Sequential side-chain changes in a nanobody directed at a Drosophila RPAP2 homolog

The target was a putative RNA polymerase II subunit B1 CTD phosphatase, an RPAP2 homolog from the melanogaster group; the sequence used may be one domain of it.

Target sequence: MTTEKGEQLRQQLIAAVVKKRAAIARAHEIVVRLLEPGIPEPEFLSLLCEIGPPNYSDIVDEREINKLCGYPLCSTVLENVPKQKYSISASKNKVYDITERKKFCSGYCFKASEYIKSQVPTSPLWLRDRETRPSFQLLPRNT

Starting nanobody, the first reference, numbered sequentially along the chain as shown: DVQLQASGGGSVQAGGSLRLSCVASQNLLDFYYMGWYRQVPGSQRERVALIAGERTSYAGSVEGRFTISRDNAKNSIYLQMNNLKPEDSAVYYCRAWAEGSYWGQGTQVTVSS

Backbone model:
């Protein structure tokens, strides 16, 4: 009987669970960090490889709750935030889904946020230490 | 399943202090982050404070006046509220995150001028 192999396997499983929990906990600490206004651009970019798209969505949603623009690099306070999901334009005879747009102070911040979110890795957080780190690009203000 | 019980609300005059407590039914180490929210009738609920590990975050309207803390031995988080203002009057809720999020029942805070 190879009781030592069984103990080795148990230790490997424990280490894997600890690594996973640590990566998830780190991602949530980053969510809390990015709720604050005024984060420097280099710090923001350095944190993105340690979160996933759901964490990014949490940042945007939690910023909206306190009327802060959802784009983490923006410090603008949201004014007159609508509660409804849809907006009606009588002059254009259209209905708009504003669920996501209303979380941002401007069209630029909405587009810039979606642009950087699309670059956030989708791989499991606890496997990222072995992955090539992406070069994150911010949306230019000019086109 | 997970239960959060908030307490410590009451009535105080402006400039006064209160300490809110939230007791969890399970080990606080099972949560990734926890926080306090408040709601005035007719308004959206707003986040007041969060704690994740050693990192804390506060709404600008309460920064410097409110302090969130945790006591893992008592399975509790706290909100120390100093220099209270009438605009701090609200129902206060605690919230905790794990695989899902959980809300406590509210505790009323009333600050009179």
């Amino acid at each position: 009987m190879t009781t030592e192999k069984g103990e080795q396997l148990r230790q490997q499983l424990i280490a894997a669970v600890v690594k996973k929990r640590a990566a998830i906990a780190r991602a949530h600490e980053i969510v809390v960090r990015l709720l604050e206004p005024g984060i420097p651009e280099p710090e923001f970019l350095s944190l993105l490889c340690e979160i996933g798209p759901p964490n990014y969505s949490d940042i945007v949603d939690e910023r909206e709750i306190n009327k802060l623009c959802g784009y983490p690099l923006c410090s603008t306070v949201l004014e007159n935030v609508p509660k409804q999901k849809y907006s009606i334009s009588a002059s254009k005879n259209k209905v708009y889904d504003i669920t996501e747009r209303k979380k941002f102070c401007s069209g630029y911040c909405f587009k810039a946020s979606e642009y950087i979110k699309s670059q956030v890795p989708t791989s499991p957080l606890w496997l990222r230490d072995r992955e090539t780190r992406p070069s994150f690009q911010l949306l230019p203000r000019n086109t | 399943d997970v239960q959060l019980q908030a307490s410590g609300g009451g009535s105080v005059q402006a400039g006064g202090s209160l300490r809110l407590s939230c007791v969890a039914s399970q080990n606080l180490l099972d949560f990734y982050y926890m926080g306090w929210y408040r709601q005035v009738p007719g308004s959206q609920r707003e986040r007041v404070a969060l704690i994740a590990g050693e990192r804390t975050s506060y709404a600008g309207s309460v920064e410097g006046r409110f302090t969130i803390s945790r006591d893992n031995a008592k399975n509790s988080i706290y909100l120390q509220m100093n220099n209270l203002k009438p605009e701090d009057s609200a129902v206060y809720y605690c919230r905790a995150w794990a695989e899902g999020s959980y809300w406590g029942q509210g505790t009323q805070v009333t600050v009179s001028s």

All structures were modelled, and every effect on binding reported here was computed from the predicted interface rather than measured in an experiment.

1. The first mutant carried one change in CDR1 of the binder, Tyr33 to Asn. In the reference, Tyr33 packed against His28 of the target. The predicted outcome for binding was a decline, and the reference was kept. The modelled position of Asn33 was too uncertain for its contacts to be read. Asn is smaller than Tyr and has no ring, so it probably offered His28 less surface.

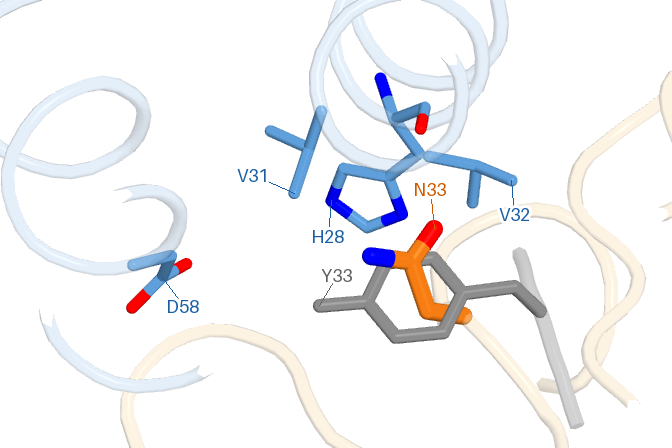
Close-up of Tyr33 to Asn with target residues His28, Val31, Val32 and Asp58; the old side chain is gray, the new one orange and the target's residues blue. In every panel, a dashed line is a polar contact in that particular model; the discussion ignores those that don't recur across predictions.

2. Two changes were combined: Tyr33 to Phe in CDR1 and Arg55 to Tyr in CDR2. Tyr33 touched the target's His28, while Arg55 lay against Val32 and Arg33, the latter a residue of like charge. The binding call for the pair was a large predicted loss, and neither change was carried forward. Neither new side chain was placed reliably. Tyr55 removed an unfavorable pairing of positive charges, yet this brought no predicted benefit. The separate contributions could not be resolved.

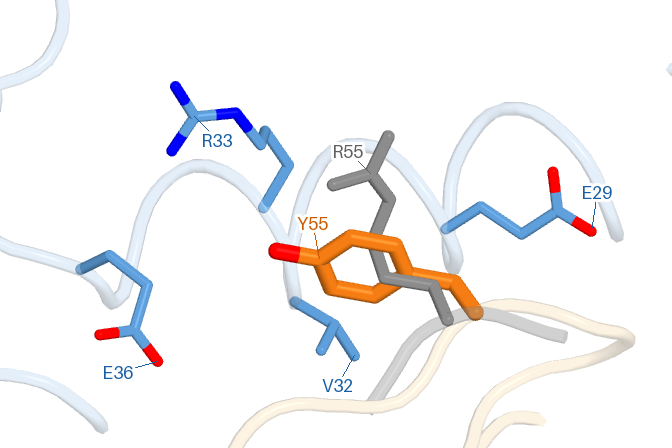
Close-up of Arg55 to Tyr with target residues Glu29, Val32, Arg33 and Glu36.

3. Leu50, in CDR2, was changed to Phe. Leu50 had packed on the target's Val32. After this change, the binder was predicted to lose affinity relative to the reference, which therefore stood. No dependable placement of Phe50 was obtained. The larger, flat ring may have suited the space beside Val32 less well than the compact Leu, although the model did not show this directly.

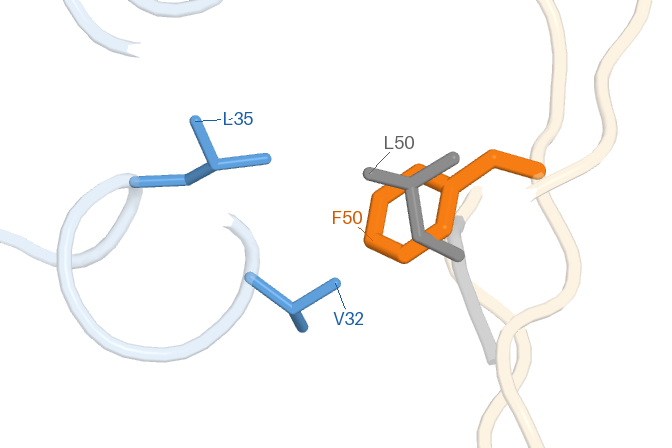
Close-up of Leu50 to Phe with target residues Val32 and Leu35.

4. The next mutant joined Tyr32 to Ile in CDR1 with Ser57 to Ile in CDR2. Tyr32 had packed on Ile24 and His28 of the target; Ser57 had only marginal contact with Val32, Leu35 and Glu36. Predicted binding was examined for the double mutant, and the result was a loss relative to the reference, which was retained. Both Ile side chains were modelled with low confidence. Losing the aromatic ring at position 32 may have contributed, but the two changes were not separated.

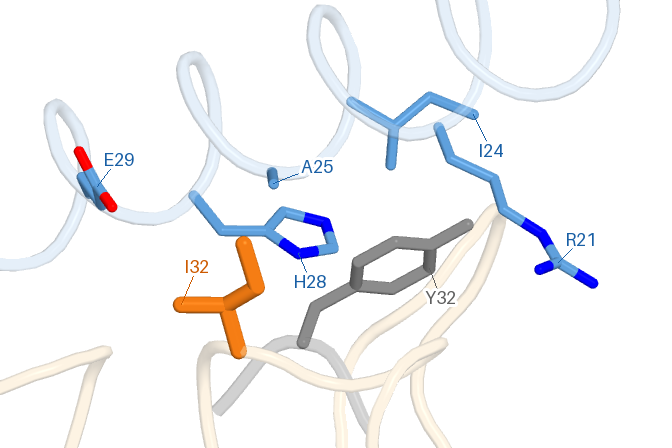
Close-up of Tyr32 to Ile with target residues Arg21, Ile24, Ala25, His28 and Glu29.

5. Tyr32 was next changed to Arg, again starting from packing on the target's Ile24 and His28. Predicted affinity was about the same as that of the reference, and the change was not adopted. Arg32 still packed on His28 but no longer on Ile24. The retained His28 contact may account for the small net effect.

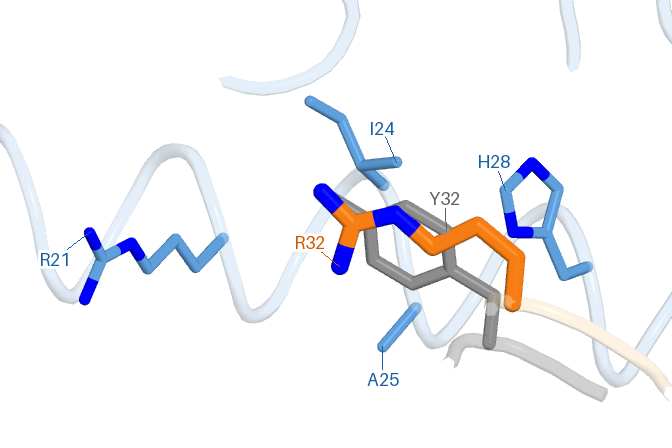
Close-up of Tyr32 to Arg with target residues Arg21, Ile24, Ala25 and His28.

6. A single change was made at the end of CDR2, Ala59 to Phe. Ala59 had made only slight contact with Asn66 of the target. The predicted outcome for binding was a decline, and Ala59 was kept. The pose of Phe59 was not clear enough to show what the ring met, so the contacts left this result unexplained.

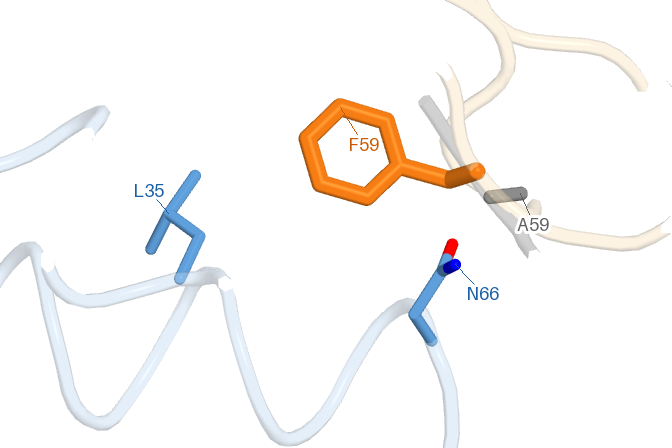
Close-up of Ala59 to Phe with target residues Leu35 and Asn66.

7. Tyr32 to Lys in CDR1 was combined with Glu54 to Ser in CDR2. Tyr32 packed on the target's Ile24 and His28, whereas Glu54 had no steady contact with the target. The binding call for the pair was a predicted gain, and the double mutant became the reference. Lys32 packed on His28 and formed a salt bridge with Asp58, and the backbone of Ser54 hydrogen-bonded to the target's Glu29. The unchanged Tyr33 now also packed on Val31 and Asp58, while Ala52 lost its packing on Glu29. The new pairing of opposite charges at Asp58 probably helped, but the share due to Ser54 was unknown.

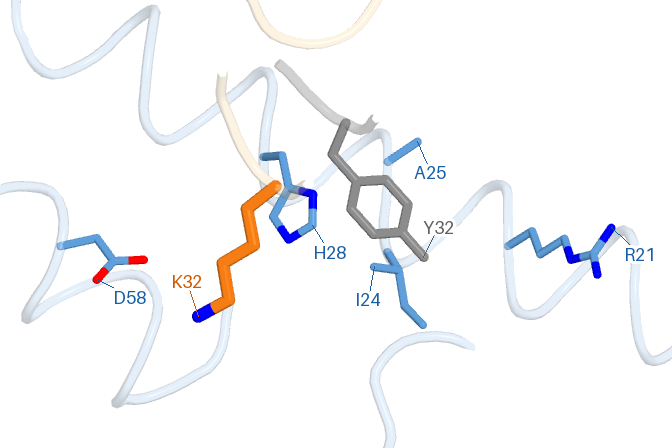
Close-up of Tyr32 to Lys with target residues Arg21, Ile24, Ala25, His28 and Asp58.

8. In this new reference, Tyr33 was changed to Phe. Tyr33 now packed on His28, Val31 and Asp58 of the target and hydrogen-bonded to Asp58. After the change, the binder was predicted to lose affinity relative to the reference, so Tyr33 stayed. Phe33 packed on Val31 and Glu62, and the salt bridge between the binder's Arg47 and Glu62 was lost. Phe has no hydroxyl group and could not replace the hydrogen bond to Asp58, a likely part of the loss.

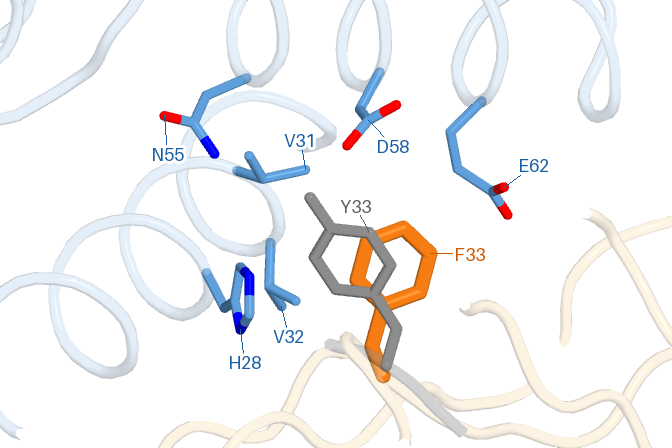
Close-up of Tyr33 to Phe with target residues His28, Val31, Val32, Asn55, Asp58 and Glu62.

9. Gly53 to Asn in CDR2 was tested together with Arg95 to His in CDR3. Gly53 had grazed the target's Glu29, and Arg95 had formed a salt bridge with Glu62. Predicted binding of this double mutant showed a loss relative to the reference, which was unchanged. Asn53 packed on Ala25 and Glu29 and hydrogen-bonded to Glu29, Arg55 gained a salt bridge with Glu36, and Trp103 packed on Ile65. Against these gains, His95 kept only a hydrogen bond to Glu62, and Arg47 lost both its salt bridge with Glu62 and its hydrogen bond to that residue's backbone. Weaker charge pairing at Glu62 probably outweighed the new contacts.

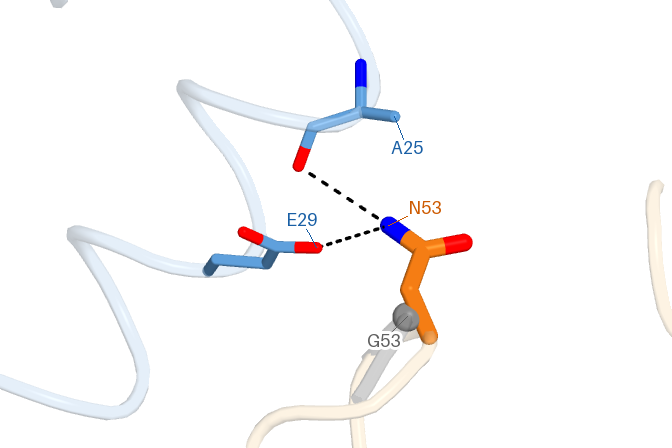
Close-up of Gly53 to Asn with target residues Ala25 and Glu29.

10. Position 33 was revisited with Tyr33 to Asp. The reference Tyr33 packed on the target's His28, Val31 and Asp58 and hydrogen-bonded to Asp58. Predicted affinity was greatly diminished, and the change was dropped. Asp33 had no well-defined pose. An acidic side chain introduced near the target's acidic Asp58 would be expected to be repelled.

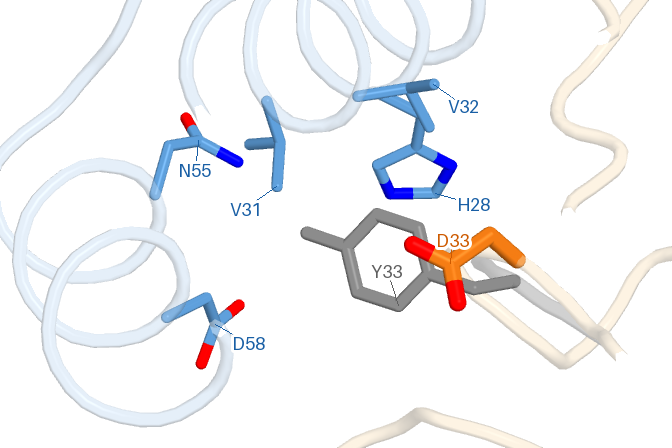
Close-up of Tyr33 to Asp with target residues His28, Val31, Val32, Asn55 and Asp58.

11. Two CDR2 changes were made together: Ala52 to Ile and Arg55 to Trp. Ala52 packed on His28 of the target, and Arg55 on Glu29, Val32 and Arg33, with like charge close to Arg33. The predicted outcome for binding was a severe decline, and the reference was retained. Neither Ile52 nor Trp55 could be located with confidence. Both were bulkier than the residues they replaced, so crowding was possible, but neither change could be assigned the loss.

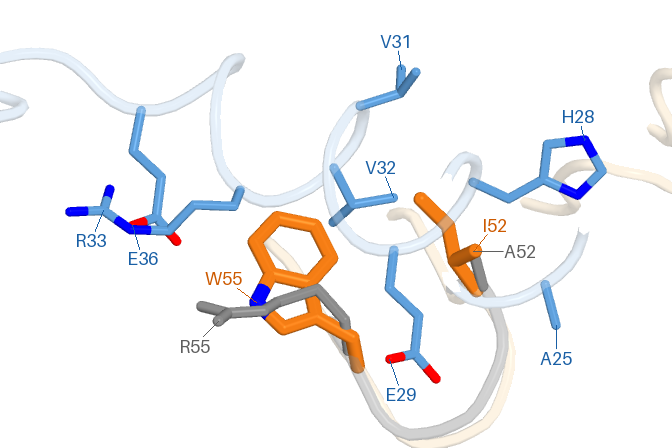
Close-up of Arg55 to Trp and Ala52 to Ile, the variant laid onto the earlier design's pose, with target residues Ala25, His28, Glu29, Val31, Val32, Arg33 and Glu36.

12. Leu50 to His and Gly53 to Tyr, both in CDR2, were combined. Leu50 packed on the target's Val32, and Gly53 had slight contact with Glu29. The binding call for the pair was a large predicted loss, and neither change was kept. His50 packed on Leu35 instead of Val32, while Tyr53 packed on Ala25, His28 and Glu29. Ala52 and Ser57 also gained packing, on Val32 and Glu36. However, Arg47 lost its salt bridge and backbone contact with Glu62, as well as its own backbone hydrogen bond to Asn66. The loss of these polar contacts probably outweighed the added packing.

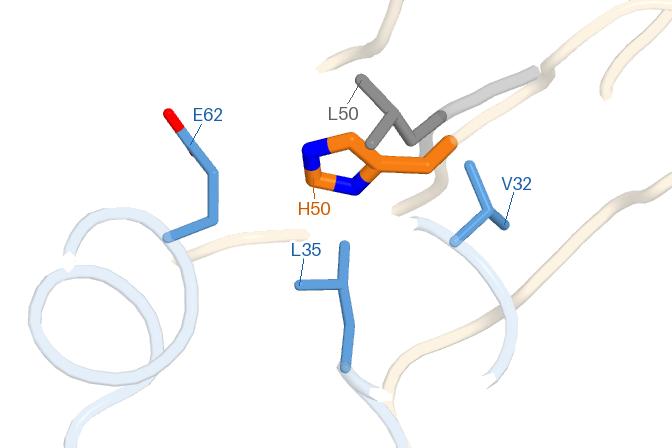
Close-up of Leu50 to His with target residues Val32, Leu35 and Glu62.

13. Ala59, still only grazing the target's Asn66, was changed to Tyr. After this change, the binder was predicted to gain affinity over the reference, and Tyr59 was carried forward. Tyr59 hydrogen-bonded to the backbone of Val32 and packed on Leu35 and Glu36. Tyr33 and Ala52 also packed on Val32, and Arg55 formed a salt bridge with Glu36. Tyr37 lost its packing on Ile65, and Arg47 its backbone hydrogen bond to Asn66. A side chain with both a ring and a hydroxyl group probably used this partly polar surface better than Ala.

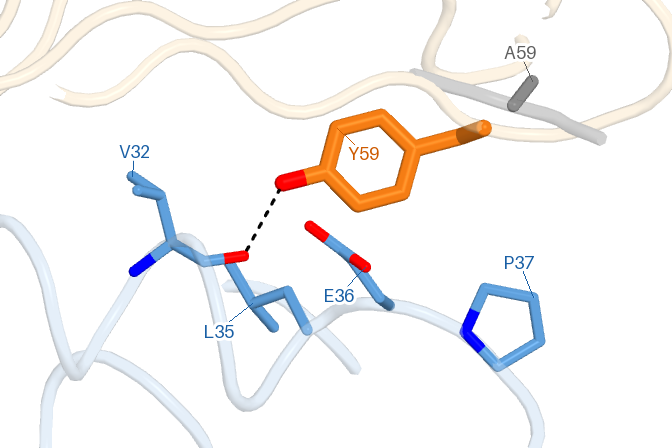
Close-up of Ala59 to Tyr, the old binder laid onto the new pose, with target residues Val32, Leu35, Glu36 and Pro37.

14. With Ser54 and Tyr59 in place, Lys32 was changed back to Tyr. Lys32 packed on the target's His28 and formed a salt bridge with Asp58. Predicted binding showed a loss relative to the reference, so Lys32 remained. Tyr32 packed on Ile24, Ala25 and His28, and contacts of Tyr37 with Ile65 and of the Arg47 backbone with Asn66 returned. Tyr33, however, lost its hydrogen bond to and packing on Asp58, and Gln44 its packing on Lys67. Neutral Tyr32 could not replace the salt bridge to Asp58, which probably contributed.

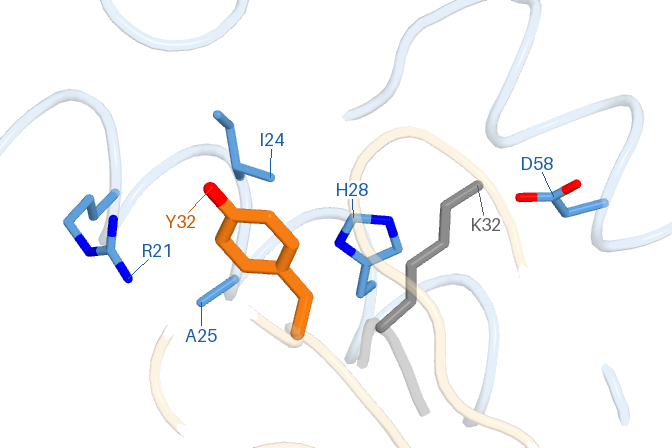
Close-up of Lys32 to Tyr with target residues Arg21, Ile24, Ala25, His28 and Asp58.

15. Lys32 to Tyr was then paired with Tyr33 to Arg. Lys32 held the salt bridge with the target's Asp58 and packed on His28; Tyr33 packed on His28, Val31, Val32 and Asp58 and hydrogen-bonded to Asp58. Affinity was predicted to improve over the reference, and both changes were adopted. Tyr32 packed on Arg21, Ile24, Ala25 and His28. Arg33 formed a salt bridge with Asp58, hydrogen-bonded to His28, and packed on His28, Val31 and Val32. Asp30 gained a salt bridge with Arg21, while Ala52 lost packing on His28 and Val32. The positive charge facing Asp58 had probably been preserved by moving it to position 33, leaving Tyr32 free to pack. Because Tyr32 alone had been predicted to lose affinity, the gain depended on Arg33 being present; Arg33 beside Lys32 was not tested.

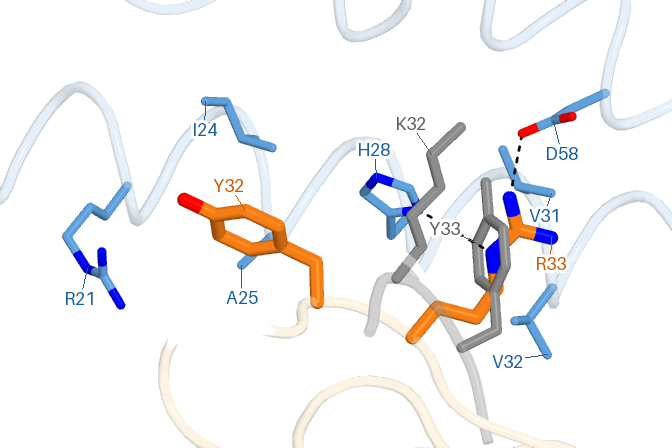
Close-up of Tyr33 to Arg and Lys32 to Tyr with target residues Arg21, Ile24, Ala25, His28, Val31, Val32 and Asp58.

16. Arg33 to Lys in CDR1 was combined with Ala52 to Asp in CDR2. Arg33 had the contacts with His28, Val31, Val32 and Asp58 just described, and Ala52 packed on the target's Glu29. The predicted outcome for binding was a steep decline, and the reference stood. Neither replacement had a trustworthy pose. Asp52 would place negative charge near the acidic Glu29, a plausible cause, but the effect of Lys33 was not isolated.

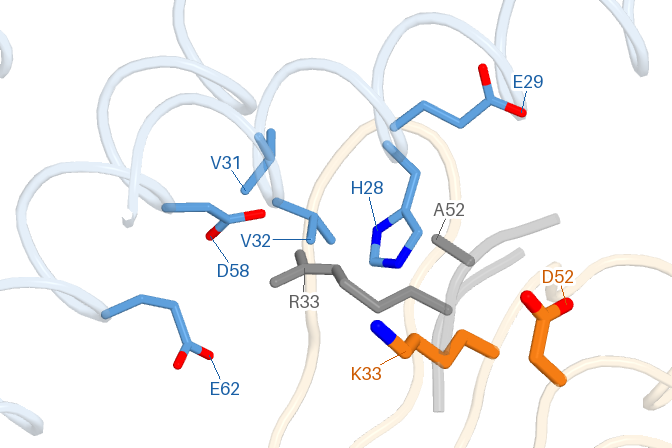
Close-up of Arg33 to Lys and Ala52 to Asp with target residues His28, Glu29, Val31, Val32, Asp58 and Glu62.

17. Leu29 of the binder, in CDR1, was changed to Glu. Leu29 made only glancing contact with the target's Arg21. The binding call was essentially no predicted change, and Leu29 was kept. Glu29 of the binder likewise made only slight contact with Arg21. Its opposite charge did not yield a firm salt bridge in the model, consistent with the neutral result.

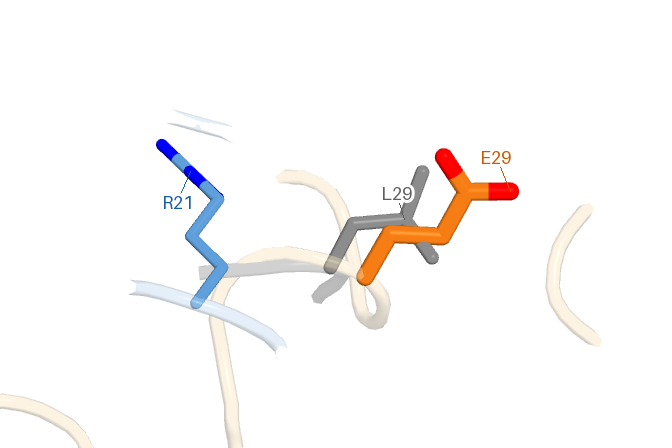
Close-up of Leu29 to Glu with target residue Arg21.

The overall best design was the mutant from paragraph 15. It differed from the starting nanobody by Tyr33 to Arg, Glu54 to Ser and Ala59 to Tyr, with Tyr32 restored, and was predicted to bind far better than the start.

Final nanobody sequence: DVQLQASGGGSVQAGGSLRLSCVASQNLLDFYRMGWYRQVPGSQRERVALIAGSRTSYYGSVEGRFTISRDNAKNSIYLQMNNLKPEDSAVYYCRAWAEGSYWGQGTQVTVSS

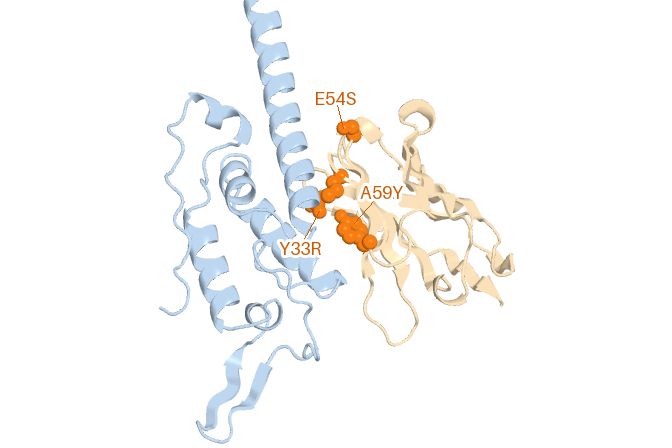
The whole final complex, with the target pale blue, the binder pale orange, and the side chains that differ from the start shown as orange spheres.

Taken together, the predictions favored a binder that matched the target's acidic residues with positive charge and its helical surface with well-fitted packing. Near Asp58, a basic residue was favored at position 32 or 33: Lys32 worked beside Tyr33, and Arg33 beside Tyr32. Asn, Phe and Asp at position 33 all accompanied losses, with the Asp loss large. At Glu62, the predictions favored keeping Arg47 and Arg95, although His95 was tested only together with Asn53. Leu50 was preferred against Val32; Phe did worse, and His did much worse alongside Tyr53. At position 59, Tyr was favored and Phe was not, which suggests a value for the hydroxyl group, although the two were tested in different references. Small Ala52 and basic Arg55 were best left alone, but their replacements were tested only in combinations. Ser54 arrived with a gain that it shared with Lys32. The changes to avoid were acidic side chains facing Asp58 or, more tentatively, Glu29, and added packing that came at the expense of the charge pairs at Glu62.